Researcher: The target is the divalent-cation tolerance protein CutA from Cyanobacteriota.

Target sequence: MADNAILALTTEANQALAEQLATALLERELAACVALKPVHSLYRWQGRIERSDEVQILIKSHPACGAALEEAVHSLHSYSTPQWLVWSAQAGEAYAAWMSECCAIS

Starting nanobody, numbered sequentially along its chain: QVQLVESGGGLVQPGGSLRLSCAASGFTLSSYSMTWVRQAPGKGPEWIAVILRSGSTFRTDSTKGRFTISRDNAKNTLYLQMTSLKPEDTALYYCAKGLFRGRWLDYRGPGTQVTVSS

Predicted complex (target, then binder):
């Protein structure tokens, strides 16, 4: 079975920044849905383990949007080195059809 | 070498205005998200505003719209326009190159002091 969706994961510094990024992606028709969730992150930085409260951003989009989505997130993200993790997924047929209607794929 | 130098701070009475500048050298300012951050004595750093690579801006709710970030790409300079200043705005203000997962300290200038006092 062929994958008919992409999922992208990034993180912003707070809810306001996350909502503005999500809204911009939806307005540009580069995503069908963007889910936001508070997270507490631990990460390595310059030899130390650091901690931040952030907002996780899960982006659900059409495979054809991948390159444009990455470019838009880079330009709209507040972080110097934004998290960018992308993978393919199988979406249910009705959901995939709706997703295709939401995304500018031509 | 990357360098950020802030200026424009000083002593100001409550209700006053200041415009802070941050001159950048060693990189193109518009190729990065840029932020203003402040730190009061004995407190942790607080981000104030960010301007994204796209030019869009966002600011923290705690300043209630009194502070505006901007940049002049021709001068490679970042600005913070502050109005209606309050004593609680007293802090060391510095600009930073982006927010790396909430970390900004490694790519910042020495800061400029703003003191709001009667």
């Amino acid at each position: 079975m062929a994958d008919n969706a992409i999922l992208a994961l990034t993180t912003e510094a707070n809810q306001a920044l996350a909502e503005q990024l999500a809204t911009a992606l939806l307005e540009r028709e580069l995503a069908a849905c963007v889910a936001l969730k508070p997270v507490h992150s631990l990460y390595r930085w310059q030899g130390r383990i650091e901690r931040s409260d952030e907002v996780q951003i899960l982006i659900k989009s059409h495979p054809a949007c991948g390159a444009a989505l990455e470019e838009a997130v880079h330009s709209l993200h507040s972080y110097s080195t934004p998290q960018w993790l992308v993978w393919s997924a199988q979406a249910g047929e009705a959901y995939a059809a709706w997703m295709s209607e939401c995304c500018a794929i031509s | 070498q990357v360098q950020l130098v802030e200026s424009g701070g000083g002593l100001v009475q409550p209700g006053g205005s200041l415009r802070l500048s941050c001159a950048a050298s060693g990189f193109t300012l518009s190729s990065y998200s840029m932020t203003w951050v402040r730190q009061a004595p004995g407190k942790g750093p607080e981000w104030i505003a960010v301007i994204l690579r796209s030019g869009s801006t966002f600011r923290t709710d705690s300043t209630k719209g009194r502070f505006t970030i901007s940049r002049d790409n021709a001068k490679n300079t970042l600005y913070l326009q502050m109005t209606s200043l309050k004593p609680e705005d007293t802090a060391l203000y510095y600009c930073a190159k982006g927010l790396f997962r909430g970390r900004w300290l490694d790519y910042r200038g020495p800061g400029t002091q703003v003191t709001v006092s009667s």

Modeller: All the structures and changes in binding here are computed predictions, not measurements.

Researcher: What does S33->G do in the binder's CDR1?

Modeller: It is predicted to bind worse, so the start remains the working design. Binder S33 hydrogen-bonds to the backbone of target H77 and rests against target S78. With glycine, no reliable binding pose emerges. Removing the hydroxyl probably costs an anchor on this target loop, and glycine may also loosen CDR1.

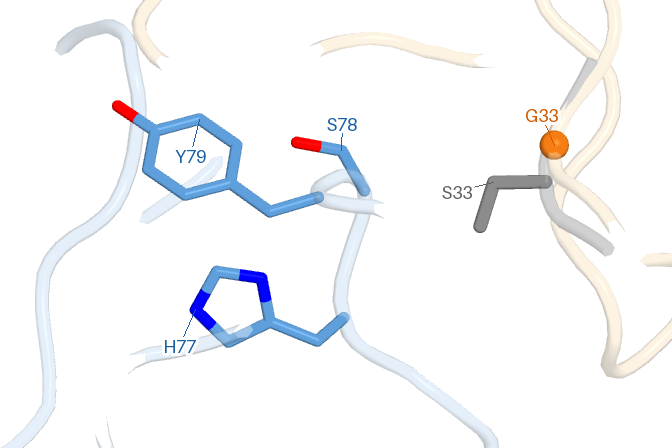
S33->G beside target H77, S78 and Y79, with the old side chain in gray, the new in orange and target residues in blue. The close-ups each come from a single predicted structure, whose polar contacts are dashed; the description keeps to bonds found in a majority of the models.

Researcher: And S54->F, in CDR2?

Modeller: That variant scores below the working design and is dropped. Binder S54 forms a backbone-to-backbone hydrogen bond with target S75, whereas the phenylalanine variant cannot be placed with confidence. Such a bond needs no particular side chain, so the trouble may lie in fitting a rigid aromatic ring beside the target helix.

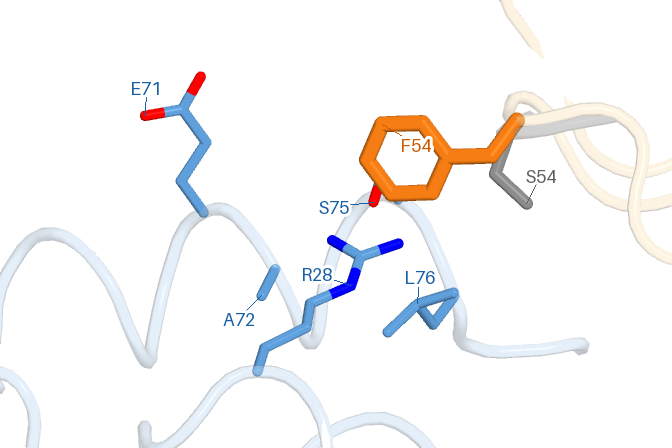
S54->F laid onto the earlier design's pose, with target R28, E71, A72, S75 and L76.

Researcher: How does R101->H fare in CDR3?

Modeller: The modelled interface improves, and H101 enters the working design. The arginine lies against target Y43 and Y79 and forms a salt bridge with target E54. Histidine keeps the Y43 contact, touches and hydrogen-bonds to E54, and adds a backbone hydrogen bond to target S52. The shorter side chain may let CDR3 settle closer to these strands.

Elsewhere, binder Y32, R53 and G98 gain contacts with target S80, while binder F58 leaves target L17 and binder L99 leaves target S78.

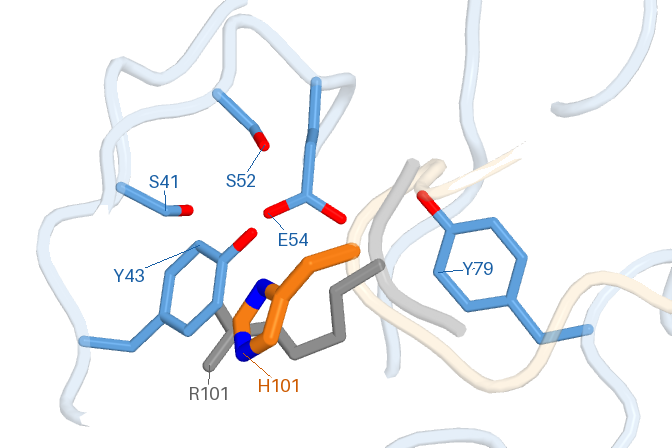
R101->H with target S41, Y43, S52, E54 and Y79.

Researcher: What about R53->K in CDR2?

Modeller: This swap is expected to hurt, so arginine stays. Binder R53 hydrogen-bonds to the target backbone at H74, Y79 and S80, and lies along H74, S75 and S80. The lysine variant has no dependable pose. Lysine keeps the positive charge, which suggests that what matters is arginine's flat guanidinium group, able to donate hydrogen bonds in several directions.

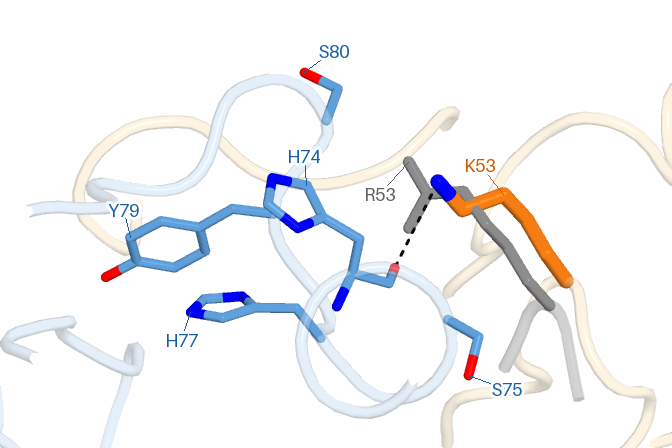
R53->K with target H74, S75, H77, Y79 and S80.

Researcher: What happens with K97->H in CDR3?

Modeller: It is predicted to bind better and is carried forward alongside H101. In the working design, binder K97 only grazes target S80, while histidine hydrogen-bonds to it. Binder F100 also gains contact with target Y79, although binder R103 loses its salt bridge to target E50. The compact ring may offer the serine a better placed polar partner than flexible lysine does.

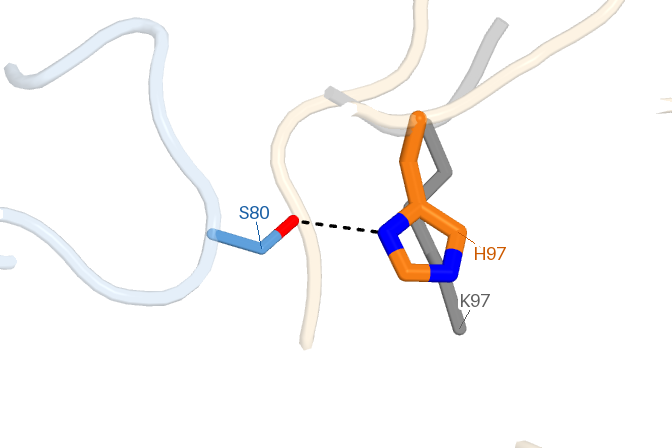
K97->H beside target S80.

Researcher: And D106->I, further along CDR3?

Modeller: The modelled interface deteriorates, and aspartate is kept. Isoleucine sits against target W45, which binder D106 only brushes. However, binder R103 loses its hydrogen bond and packing with target Y43 while regaining the salt bridge to target E50, and binder F100 leaves target Y79. Those tyrosine contacts seem to be worth more than what replaces them.

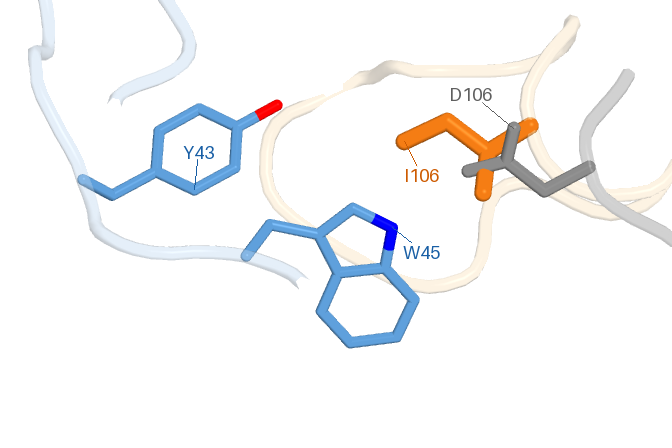
D106->I with target Y43 and W45.

Researcher: What does R103->T do in the same loop?

Modeller: It scores far below the working design and is set aside. Binder R103 hydrogen-bonds to target Y43 and lies against both that ring and target W45. Threonine retains only the packing with Y43, probably because it is too short to span the pair. Binder D106 and Y107 pick up contacts with W45, but binder R53 and S54 lose packing against target S75, and R53 loses its bond to the backbone of target Y79.

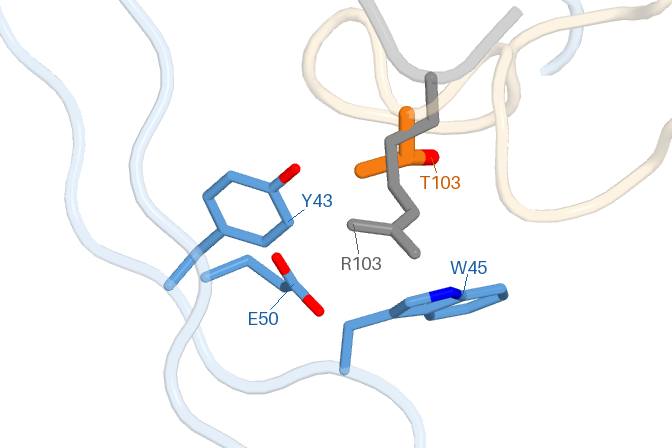
R103->T with target Y43, W45 and E50.

Researcher: How about F58->V in CDR2?

Modeller: The modelled interface improves greatly, so V58 joins H97 and H101 in the working design. At this stage binder F58 touches only target Q20, while valine meets A16, L17 and Q20 on that helix. Binder W47 gains contact with target N14, and binder R53 bonds to the backbone of target H77. In exchange, target S80 loses its packing with R53 and its hydrogen bond with binder H97. A compact hydrophobic side chain plausibly lets the helix approach more closely.

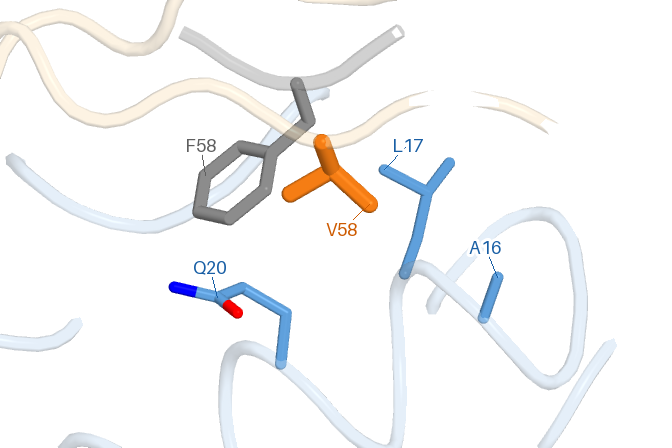
F58->V with target A16, L17 and Q20.

Researcher: What comes of V50->P, also in CDR2?

Modeller: That variant is predicted to bind far worse, so valine remains. Binder V50 rests on target L17, which proline hardly reaches. The recently gained contacts of binder W47, R53 and V58 with target N14, H77 and A16, respectively, disappear, while binder R53 and H97 recover theirs with target S80. Proline restricts the backbone and lacks an amide hydrogen, so it may distort the base of CDR2.

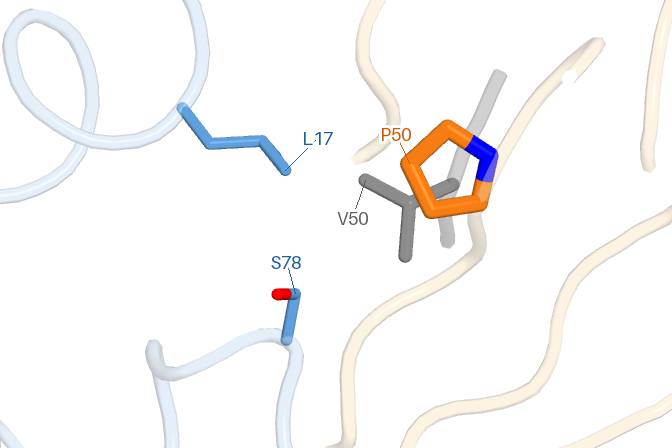
V50->P with target L17 and S78.

Researcher: Back at binder position 54, what about S54->E?

Modeller: It scores about level with the working design, which keeps serine. Glutamate preserves the backbone hydrogen bond and packing with target S75, and adds contact with target L76 and a salt bridge to target R28. These additions bring no clear predicted benefit, perhaps because ordering a flexible charged side chain and stripping away its water offsets the gain.

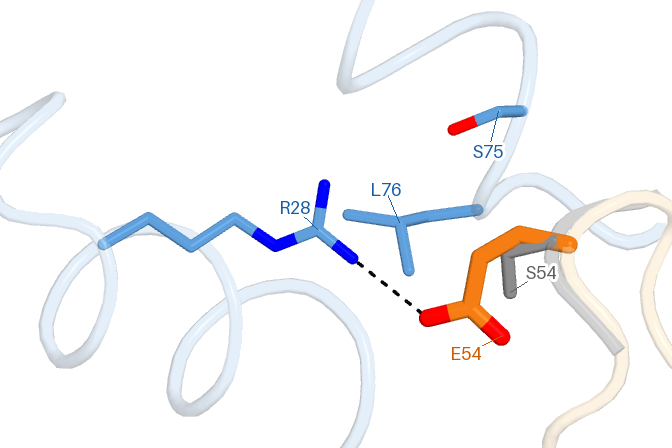
S54->E with target R28, S75 and L76.

Researcher: And W104->V in CDR3?

Modeller: The swap is expected to hurt and is not kept. Binder W104 touches target A13, L17 and Y79, whereas valine makes no consistent contact with the target. The broad indole ring apparently bridges the helix and the neighbouring loop across a gap that valine cannot fill.

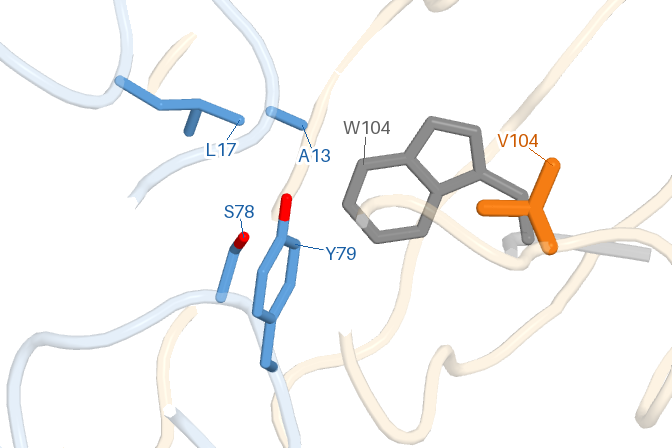
W104->V with target A13, L17, S78 and Y79.

Researcher: How does V58->L compare, in CDR2?

Modeller: It scores below the working design, so V58 stays. Leucine touches the same target residues, A16, L17 and Q20, so its own contacts do not explain the difference. Elsewhere, binder W47 leaves target N14 and binder R53 loses its bond to target H77, while binder H97 regains its bond to target S80. This resembles the arrangement with phenylalanine, suggesting that both longer side chains hold the helix a little further away.

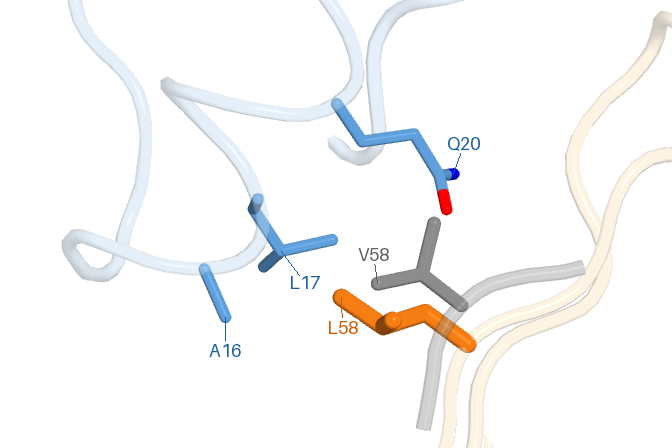
V58->L with target A16, L17 and Q20.

Researcher: What does R53->Y do in that loop?

Modeller: The modelled interface deteriorates sharply, and arginine is retained. Binder R53 now hydrogen-bonds to the target backbone at H74, H77, Y79 and S80, touches H74 and S75, and shares a backbone bond with S75. Tyrosine keeps only the packing against S75. Binder S54 gains a bond to that residue's backbone, but binder V58 loses target A16. A lone hydroxyl on a rigid ring seems unable to replace the guanidinium network.

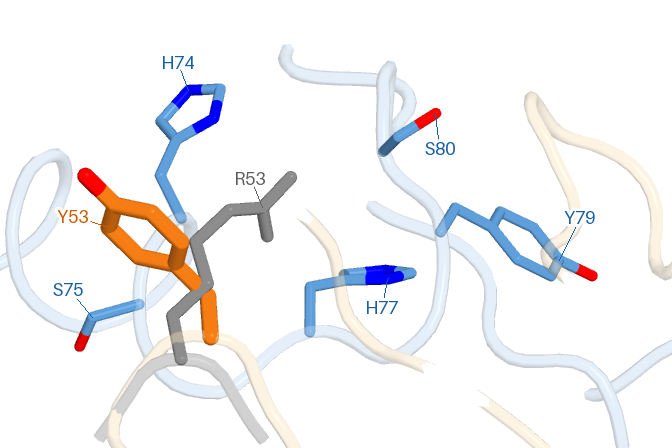
R53->Y with target H74, S75, H77, Y79 and S80.

Researcher: And next door, L52->W?

Modeller: It is predicted to bind much worse, leaving the working design unchanged. Binder L52 nestles against target L76 and S78. Tryptophan contacts target Q20, L76 and H77 and hydrogen-bonds to the L76 backbone. Binder V50 and H97 gain contacts with target S78 and S80, respectively, yet binder R53 loses its H77 bond and binder V58 loses target A16. The large ring may wedge its neighbours out of position.

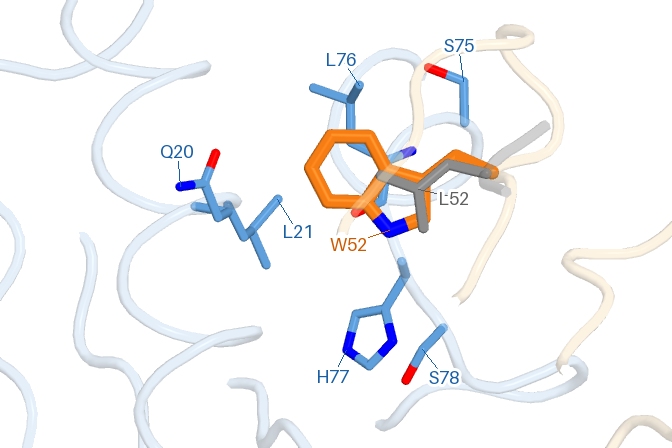
L52->W with target Q20, L21, S75, L76, H77 and S78.

Researcher: What about R53->N in the binder?

Modeller: This swap is expected to hurt, so R53 stays. Asparagine touches target S75 but makes none of arginine's bonds to the target backbone, and binder W104 loses contact with target L17. An amide can donate hydrogen bonds, but this one probably lacks the reach.

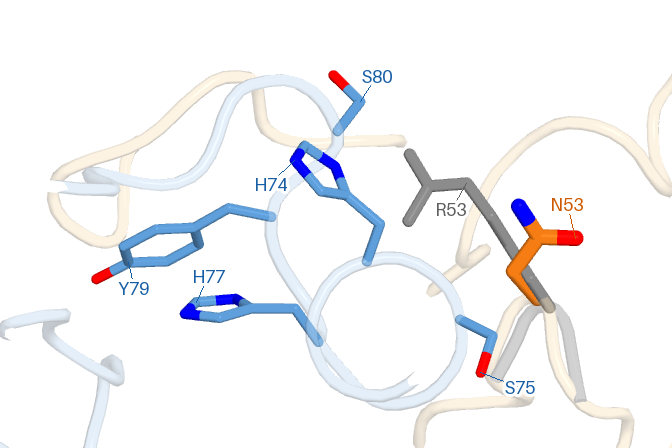
R53->N with target H74, S75, H77, Y79 and S80.

Researcher: How does L52->F fare in CDR2?

Modeller: It scores below the working design, and leucine is kept. Phenylalanine retains leucine's contacts with target L76 and S78 and adds target L17, Q20 and H77. The contacts alone do not account for the decline. As with tryptophan, an aromatic ring may crowd the space between the target's helices.

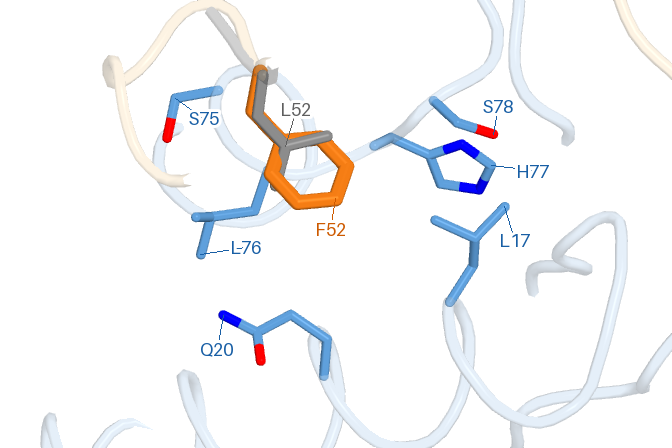
L52->F with target L17, Q20, S75, L76, H77 and S78.

Researcher: Which design comes out best overall?

Modeller: The one carrying F58->V, K97->H and R101->H. It is predicted to bind far better than the start, and its interface is modelled with confidence.

Final sequence: QVQLVESGGGLVQPGGSLRLSCAASGFTLSSYSMTWVRQAPGKGPEWIAVILRSGSTVRTDSTKGRFTISRDNAKNTLYLQMTSLKPEDTALYYCAHGLFHGRWLDYRGPGTQVTVSS

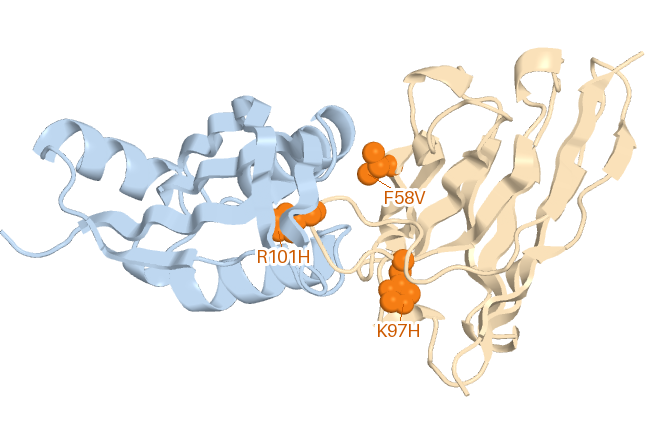
The whole final complex, with the target in pale blue, the binder in pale orange and the side chains that differ from the start as orange spheres.

Researcher: What does this target want from a binder?

Modeller: Along the target's stretch from H74 to T81, the predictions favor hydrogen bonds to the backbone. Binder R53 is central, preferred over lysine, asparagine and tyrosine, with support from the small polar S33 and the backbones of S54, G98 and L99. Histidine is favored over lysine at binder position 97, although its bond to target S80 is absent from the final model.

Around target A16, L17, Q20 and L76, they favor hydrophobic side chains of matched size: valine at binder positions 50 and 58, leucine at 52, and a broad tryptophan at 104. On the target strands bearing Y43, W45 and E54, they favor a compact, hydrogen-bonding histidine at binder position 101 and a long arginine at 103 lying across the aromatic rings.

The predictions argue against aromatic bulk at binder positions 52, 54 and 58, glycine at 33, proline at 50 and isoleucine at 106. They also give little reason to chase extra contacts or salt bridges, especially at the expense of the backbone bonds and aromatic packing already in place.